The target is a heavy metal resistance protein from Alphaproteobacteria.

Target sequence: MIQSARTYLLVSFLLATLAGTVAAWSTTTYFASRVQEPSLHQMIHRDLRLTSQQSAQVAEIEARYSAQRQRRENEMRAANARLAASIETDRQLSAEVQAAIEDFHLAMGELQMETIRYVFEIRETLTPEQQTRFDATVTAYLTEQEL

Starting minibinder sequence: MTPQEQARDLLIDSLEHVIPEMIAKGKPPEDIQEAIDLLDYVKNNNLSDDELLEAFKINASIWLKSA

Computed backbone of the complex, before any changes:
């Protein structure tokens, strides 16, 4: 057993902070750092040095994807609202609750497919040199999302 | 899978999607922390039916705040 008062205090502090509060703080700090990172949009426009023609093509692709993403998130929000309303009424996991769960996951799956398509559409506007940088950036971005 | 398992999976999928969106939109830290705390609770506990029902209400509230 460590016997010095300093060591006891350090071990006790570490155990107390690691038992919950530090873990929650670390999780919040990790998510906050995500907010401070440039968006994929900013990384594409800042790092790839797009031509004017490429910028116009990318802007059209981004506008279409932004509308698709908003639609799918609104569908997910509506499914969650229906879920909560059905639970409050029935106080059980009814068929209506299960249908809302299915609607949520359908919208999420469609968004995932639309996001993959968006990434490939952007990539197709790029030169081979730009594609190499784009692929590295997208891989880093997606790897950070795996938490 | 059971309905309880499907419900738990939804809560996890829903919160894992919305938390990054709230952060990106700069939502209040207390609202983001509420979502993180719920996600941790759902992942680390067996929720009773009553707890699942309450968790769904909190999840829907979080999604409204994320708009």
């Amino acid at each position: 057993m460590i016997q010095s008062a300093r060591t006891y205090l350090l071990v006790s502090f570490l155990l107390a902070t690691l038992a919950g509060t530090v873990a929650a703080w670390s999780t919040t700090t990790y998510f906050a750092s995500r907010v401070q990172e440039p968006s994929l949009h900013q990384m594409i426009h800042r790092d790839l040095r797009l031509t004017s023609q490429q910028s116009a093509q990318v802007a059209e692709i981004e506008a279409r994807y932004s509308a698709q993403r908003q639609r799918r998130e609104n569908e997910m929000r509506a499914a969650n609202a229906r879920l909560a309303a059905s639970i409050e009424t029935d106080r059980q996991l009814s068929a209506e609750v299960q249908a809302a769960i299915e609607d949520f996951h359908l919208a999420m799956g469609e968004l995932q497919m639309e996001t993959i398509r968006y990434v490939f559409e952007i990539r197709e506007t790029l030169t081979p040199e730009q594609q190499t940088r784009f692929d590295a950036t997208v891989t880093a971005y997606l790897t950070e999302q795996e938490l | 899978m059971t309905p309880q398992e499907q419900a738990r999976d939804l809560l996890i999928d829903s919160l894992e999607h919305v938390i990054p969106e709230m952060i990106a939109k700069g939502k209040p830290p207390e609202d983001i922390q509420e979502a993180i705390d719920l996600l941790d609770y759902v992942k680390n506990n067996n929720l009773s039916d009553d707890e699942l029902l309450e968790a769904f209400k909190i999840n829907a509230s979080i999604w409204l705040k994320s708009a």

Every structure and every change in binding described here is a computed prediction, not a measurement.

## Glutamine at position 17

The binder's His17, on helix 1, hydrogen-bonds to the target's Glu73 and rests against its Met76 and Met108. Would glutamine in place of His17 be a step backward?

Yes, predicted binding worsens sharply, and the starting design remains the current lead. The variant cannot be placed reliably on the target. Glutamine can also form hydrogen bonds, so the missing ring may be what matters.

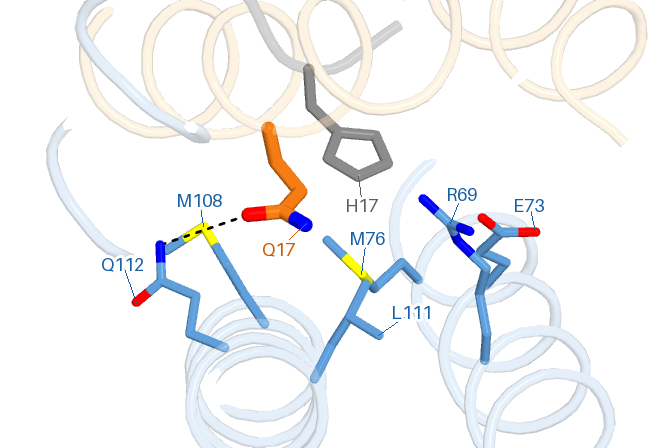
Glutamine (orange) in place of the binder's His17 (gray), with target residues including Glu73, Met76 and Met108 in blue. In every panel, a dashed line is a polar contact in that particular model; the text goes by what most predictions agree on, which may be fewer bonds.

## Valine at position 36

The binder's Ile36, on helix 2, has no lasting contact with the target. With valine in place of Ile36, would you expect a stronger or weaker binder?

Neither; predicted binding is comparable, and isoleucine stays. The binder shifts, bringing its Leu10 against target Leu83, but valine itself remains outside the interface.

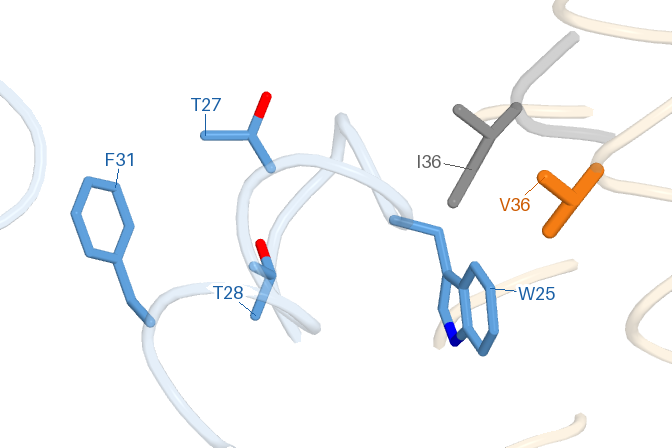
Valine in place of Ile36, with target Trp25, Thr27, Thr28 and Phe31.

## Tyrosine at position 17

Consider again the binder's His17, which meets target Glu73, Met76 and Met108. Does tyrosine in place of His17 favour or disfavour binding?

It favours predicted binding, and this design becomes the current lead. Tyrosine keeps the hydrogen bond and both methionine contacts, and also presses against target Glu73 and Leu111. Its larger ring probably covers this hydrophobic patch more fully while still offering a polar tip.

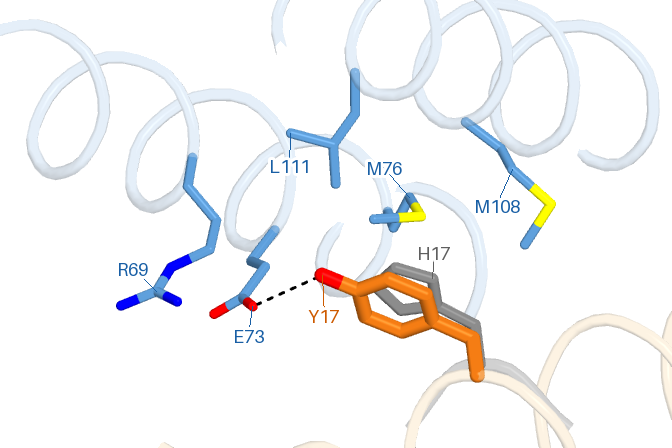
Tyrosine in place of His17, with target Glu73, Met76, Met108 and Leu111.

## Lysine at position 19

Ile19 lies on the binder's helix 1 without engaging the target. Would lysine in place of Ile19 set the binder back?

No, the prediction is more like standing still, and the mutation is dropped. Lysine finds no steady partner either, which may be why the added charge matters so little.

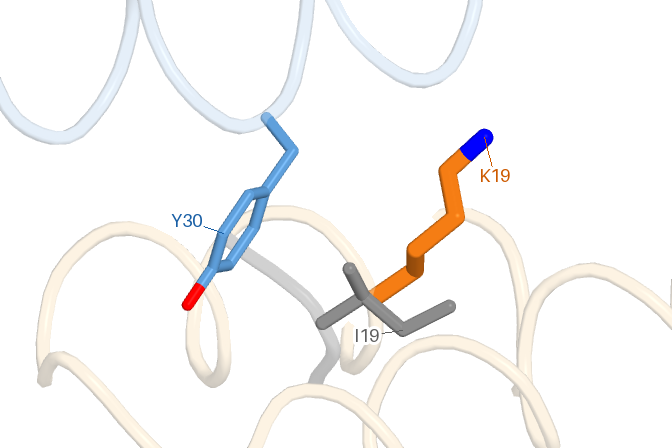
Lysine in place of Ile19, with target Tyr30.

## Threonine at position 3

Near the start of helix 1, the binder's Pro3 leans on Leu93 in a target loop. Would you call a binder with threonine in place of Pro3 stronger or weaker?

Neither; it is predicted to bind much as before, so proline stays. Threonine still touches Leu93, although the binder's Ala7 loses it. The contact apparently does not require proline's ring.

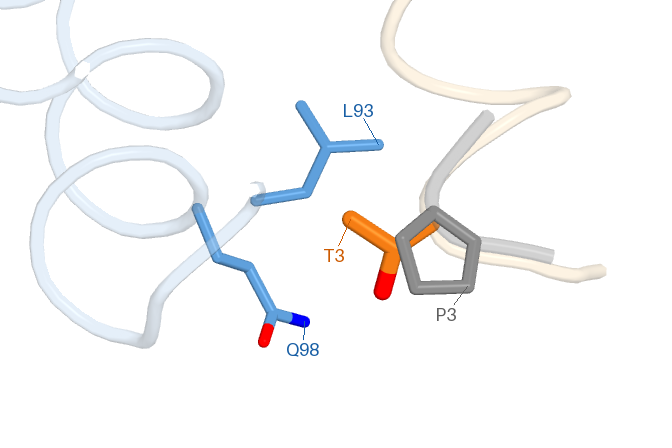
Threonine in place of Pro3, with target Leu93 and Gln98.

## Tryptophan at position 56

On helix 3, the binder's Phe56 sits against target Leu83 and Ile87. Does tryptophan in place of Phe56 help or hinder binding?

It hinders predicted binding and is not kept. Tryptophan holds Leu83 but trades Ile87 for target Ile101. Helix 3 gains contacts, while the binder's Pro3 and Ala7 leave target Leu93 and its Asp13 loses a hydrogen bond to target His105. The bulkier ring may lever helix 1 out of position.

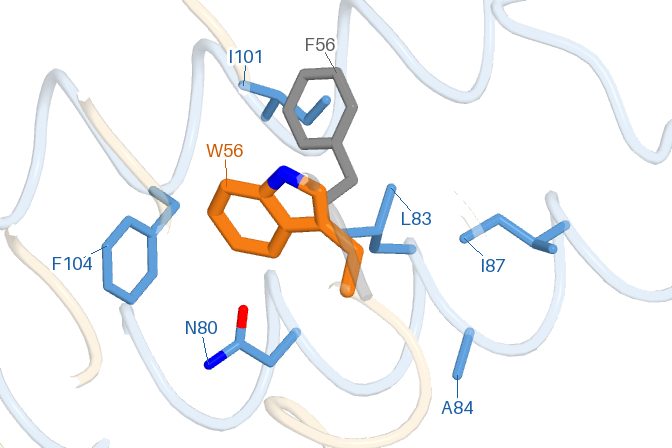
Tryptophan in place of Phe56, with target Leu83, Ile87 and Ile101.

## Glutamine at position 64

The binder's Leu64, late in helix 3, lies against target Arg77. Would glutamine in place of Leu64 be a step backward?

No, it is a predicted step forward, and this design becomes the current lead. Glutamine touches the same arginine, so the contacts do not explain the gain. A polar amide may simply suit a charged neighbour better.

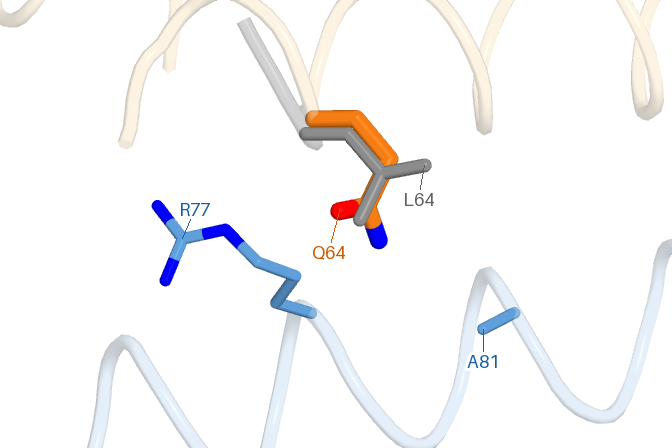
Glutamine in place of Leu64, with target Arg77 and Ala81.

## Glutamate at position 49

Asp49, on the binder's helix 3, has no stable target contact. With glutamate in place of Asp49, is binding stronger or weaker?

Neither, by prediction, and aspartate stays. The longer side chain only grazes target Arg91, Gln92 and Leu93, presumably too lightly to count.

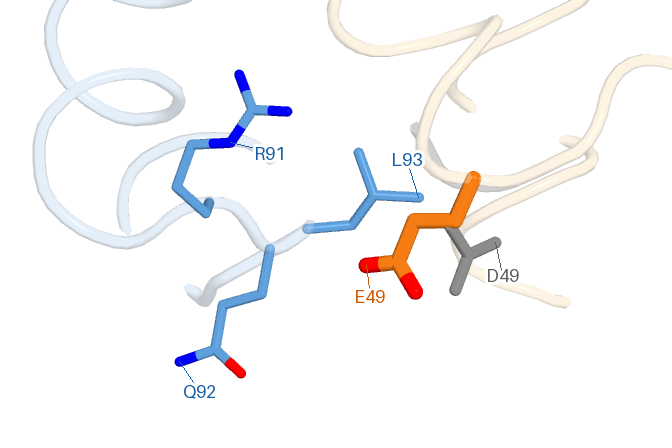
Glutamate in place of Asp49, with target Arg91, Gln92 and Leu93.

## Glutamate at position 56

The binder's Phe56 faces the target's hydrophobic Leu83 and Ile87. Does glutamate in place of Phe56 favour or disfavour binding?

It does neither in the prediction, and the current lead stands. Glutamate touches both residues, probably through the carbons below its charged tip. This suggests that the aromatic ring is dispensable.

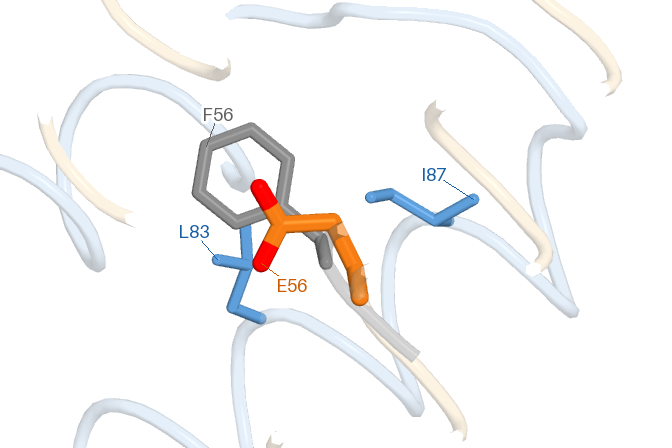
Glutamate in place of Phe56, with target Leu83 and Ile87.

## Positions 3, 14 and 20

The binder's Pro3 touches target Leu93, its Ser14 hydrogen-bonds to target Asn80 and meets Phe104, and its Pro20 has no steady partner. Would glutamine in place of Pro3, tyrosine in place of Ser14 and tryptophan in place of Pro20 together be a setback?

Yes, a large one for predicted binding, and none is kept. Gln3 hydrogen-bonds to target Gln98, Tyr14 retains serine's partners, and Trp20 reaches target Thr29 and Tyr30. However, the binder's Tyr17 loses its bond to target Glu73, and its Leu10 leaves Phe104. The new contacts seem to displace more useful ones, though no single mutation can be blamed.

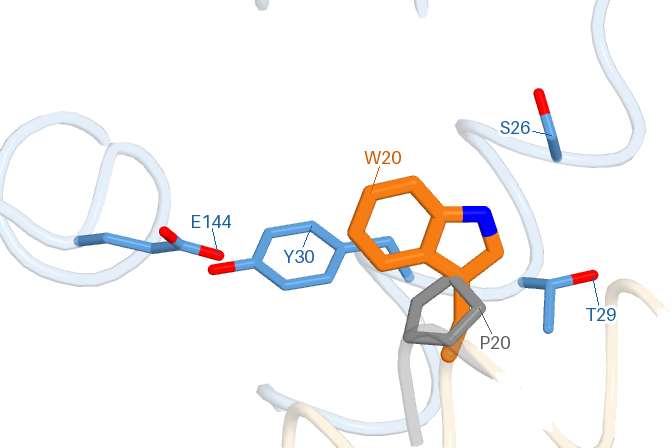
Tryptophan in place of Pro20, with target Thr29 and Tyr30 and the old binder laid onto the new pose.

## Glycine at position 60

The binder's Ala60, on helix 3, brushes target Asn80 and Ala84. Would glycine in place of Ala60 make a stronger or weaker binder?

Weaker, as modelled, so alanine stays. Only a faint contact with Asn80 survives. Glycine lacks alanine's methyl group and tends to loosen helices, and either could account for the loss.

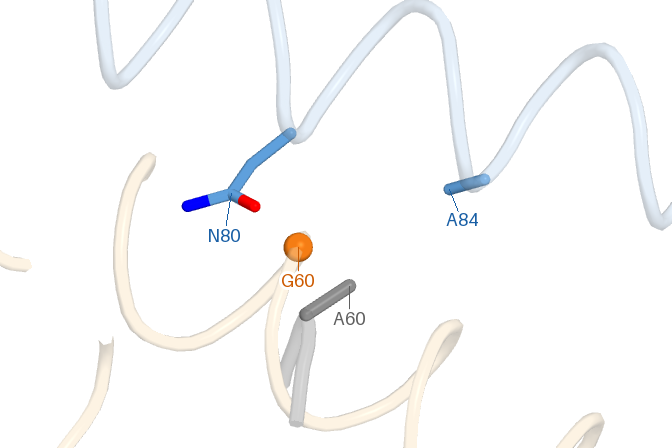
Glycine in place of Ala60, with target Asn80 and Ala84.

## Tryptophan at position 14

The binder's Ser14 hydrogen-bonds to target Asn80 and touches Phe104. Does tryptophan in place of Ser14 work for or against binding?

It works heavily against predicted binding and is discarded. Tryptophan contacts target Asn80, Leu83 and Phe104 but forfeits the hydrogen bond. Despite gains elsewhere, the binder's Gln4, Leu10 and Asp13 each lose an interaction. There is probably too little room here for a large ring.

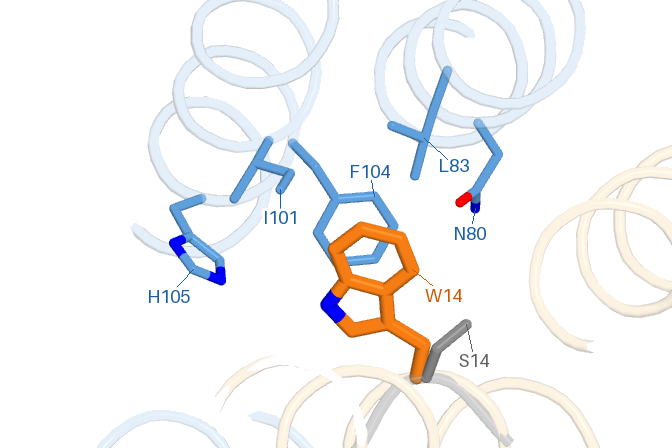
Tryptophan in place of Ser14, with target Asn80, Leu83 and Phe104 and the old binder laid onto the new pose.

## Positions 36, 50 and 63

The binder's Trp63, on helix 3, nestles among target Met76, Arg77, Asn80 and Phe104, with a backbone hydrogen bond to Arg77. Its Asp50 grazes target Arg91, and its Ile36 has no steady partner. Would tyrosine in place of Ile36, glutamate in place of Asp50 and asparagine in place of Trp63 be a step backward?

Yes, predicted binding falls steeply, and the current lead stands. Tyr36 and Glu50 make no lasting contact, and Asn63 only skims Arg77 and Asn80. Losing tryptophan's broad surface is a plausible cause, but this design does not isolate it.

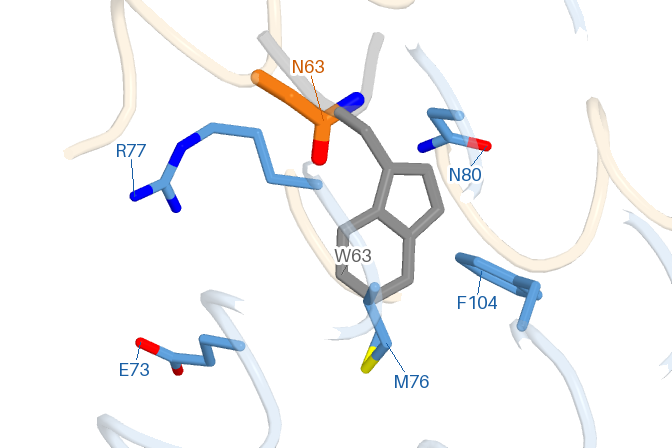
Asparagine in place of Trp63, with target Met76, Arg77, Asn80 and Phe104.

## Positions 34, 53 and 63

The binder's Glu34 lies outside the interface, its Leu53 meets target Ile87 and Arg91, and its Trp63 covers the patch around target Met76. With isoleucine in place of Glu34, histidine in place of Leu53 and threonine in place of Trp63, is the binder stronger or weaker?

Far weaker, by prediction, and none is kept. No dependable bound arrangement emerges. Replacing two hydrophobic side chains may undo helix 3's grip, though the mutations' effects cannot be separated.

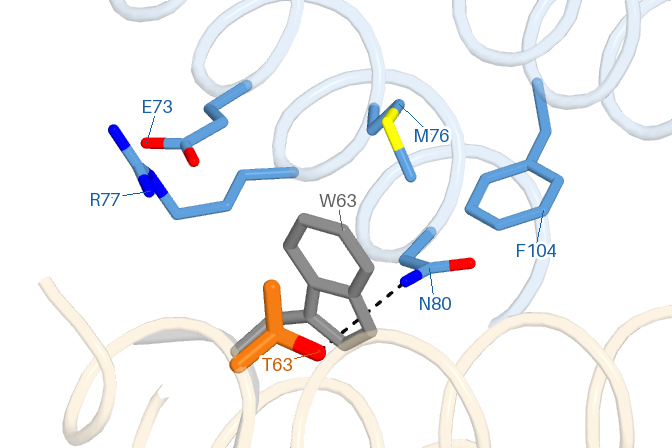
Threonine in place of Trp63, with target Met76, Arg77, Asn80 and Phe104.

## Phenylalanine at position 10

On helix 1, the binder's Leu10 tucks against target Leu83, Ile101 and Phe104. Does phenylalanine in place of Leu10 favour or disfavour binding?

It favours predicted binding, making this design the current lead. Phenylalanine keeps the same partners, and the binder's Ala60 settles against target Asn80. The ring likely fills this hydrophobic site more snugly.

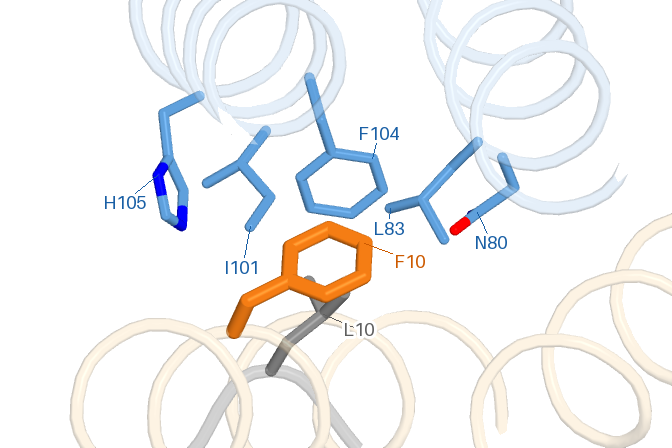
Phenylalanine in place of Leu10, with target Leu83, Ile101 and Phe104.

## Leucine at position 51

Glu51, on the binder's helix 3, does not engage the target. Would leucine in place of Glu51 lose ground?

No, predicted binding holds about level, and glutamate stays. The binder's Pro3 slips off target Leu93, and leucine finds no steady contact, so its hydrophobic surface apparently goes unused.

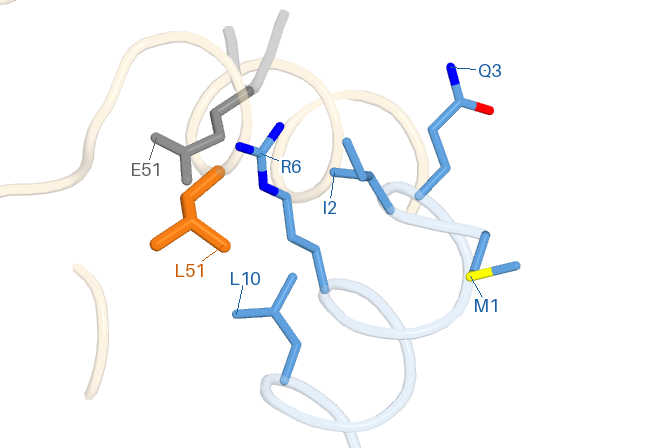
Leucine in place of Glu51, with target Met1, Ile2, Gln3 and Arg6.

## Leucine at position 63

The binder's Trp63 spans target Met76, Arg77, Asn80 and Phe104. With only leucine in place of Trp63, would you expect stronger or weaker binding?

Much weaker binding is predicted, so tryptophan stays. The variant has no reliable placement on the target. Hydrophobic character alone seems insufficient here, and the site probably needs tryptophan's wide, flat ring system.

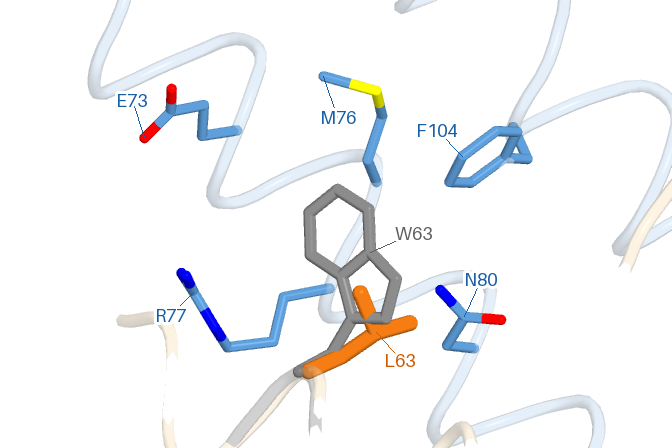
Leucine in place of Trp63, laid onto the earlier design's pose, with target Met76, Arg77, Asn80 and Phe104.

## Positions 49, 54 and 56

On helix 3, the binder's Asp49 grazes target Leu93, its Glu54 has no steady partner, and its Phe56 touches target Leu83, Ile87 and Leu93. Do glutamate in place of Asp49, aspartate in place of Glu54 and alanine in place of Phe56 help or hinder binding?

Together they help predicted binding, and all enter the current lead. Glu49 rests on target Leu93 and hydrogen-bonds to its backbone, Asp54 forms a salt bridge with target Arg91, and the binder's Asp50 gains a backbone hydrogen bond to that arginine. Ala56 only brushes Leu83 and Ile87. A smaller residue at 56 may let the acids engage the loop, but the credit cannot be divided; Glu49 alone makes little difference in an earlier lead.

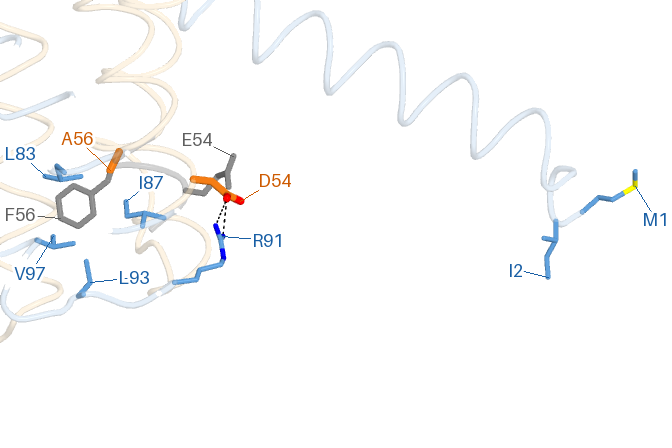
Alanine in place of Phe56 and aspartate in place of Glu54, with target Leu83, Ile87, Arg91 and Leu93.

## Methionine at position 19

The binder's Ile19 still lacks a steady target contact. Would methionine in place of Ile19 be a step backward?

No, predicted binding stands about still, and isoleucine stays. Methionine, like lysine, remains outside the interface, which probably explains the indifference.

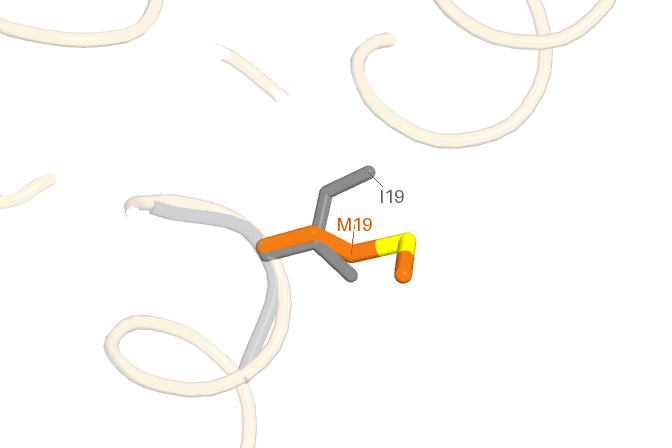
Methionine in place of Ile19, with the old binder laid onto the new pose and no target residue near enough to draw.

## What this target wants

The best design carries Phe10, Tyr17, Glu49, Asp54, Ala56 and Gln64, and is predicted to bind far better than the start.

Its sequence: MTPQEQARDFLIDSLEYVIPEMIAKGKPPEDIQEAIDLLDYVKNNNLSEDELLDAAKINASIWQKSA

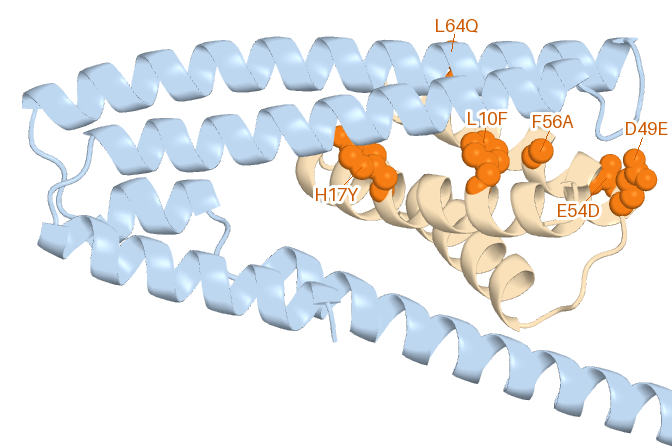
The whole final complex, with the target pale blue, the binder pale orange and side chains that differ from the start as orange spheres.

The predictions favour aromatic anchors on the binder's helices 1 and 3: phenylalanine at 10 against target Leu83, Ile101 and Phe104; tyrosine at 17, bonding to target Glu73 while covering Met76, Met108 and Leu111; and tryptophan at 63 against target Met76, Arg77, Asn80 and Phe104. Around these, they favour serine at 14, alanine at 60 and glutamine at 64, plus glutamate at 49 and aspartate at 54 facing the target's Arg91 to Leu93 loop, in combination with alanine at 56.

They disfavour large rings at binder position 14, tryptophan at 56, glycine at 60, glutamine at 17 and smaller replacements for Trp63. Single mutations away from the interface, at 19, 36 and 51, leave predicted binding much as it is.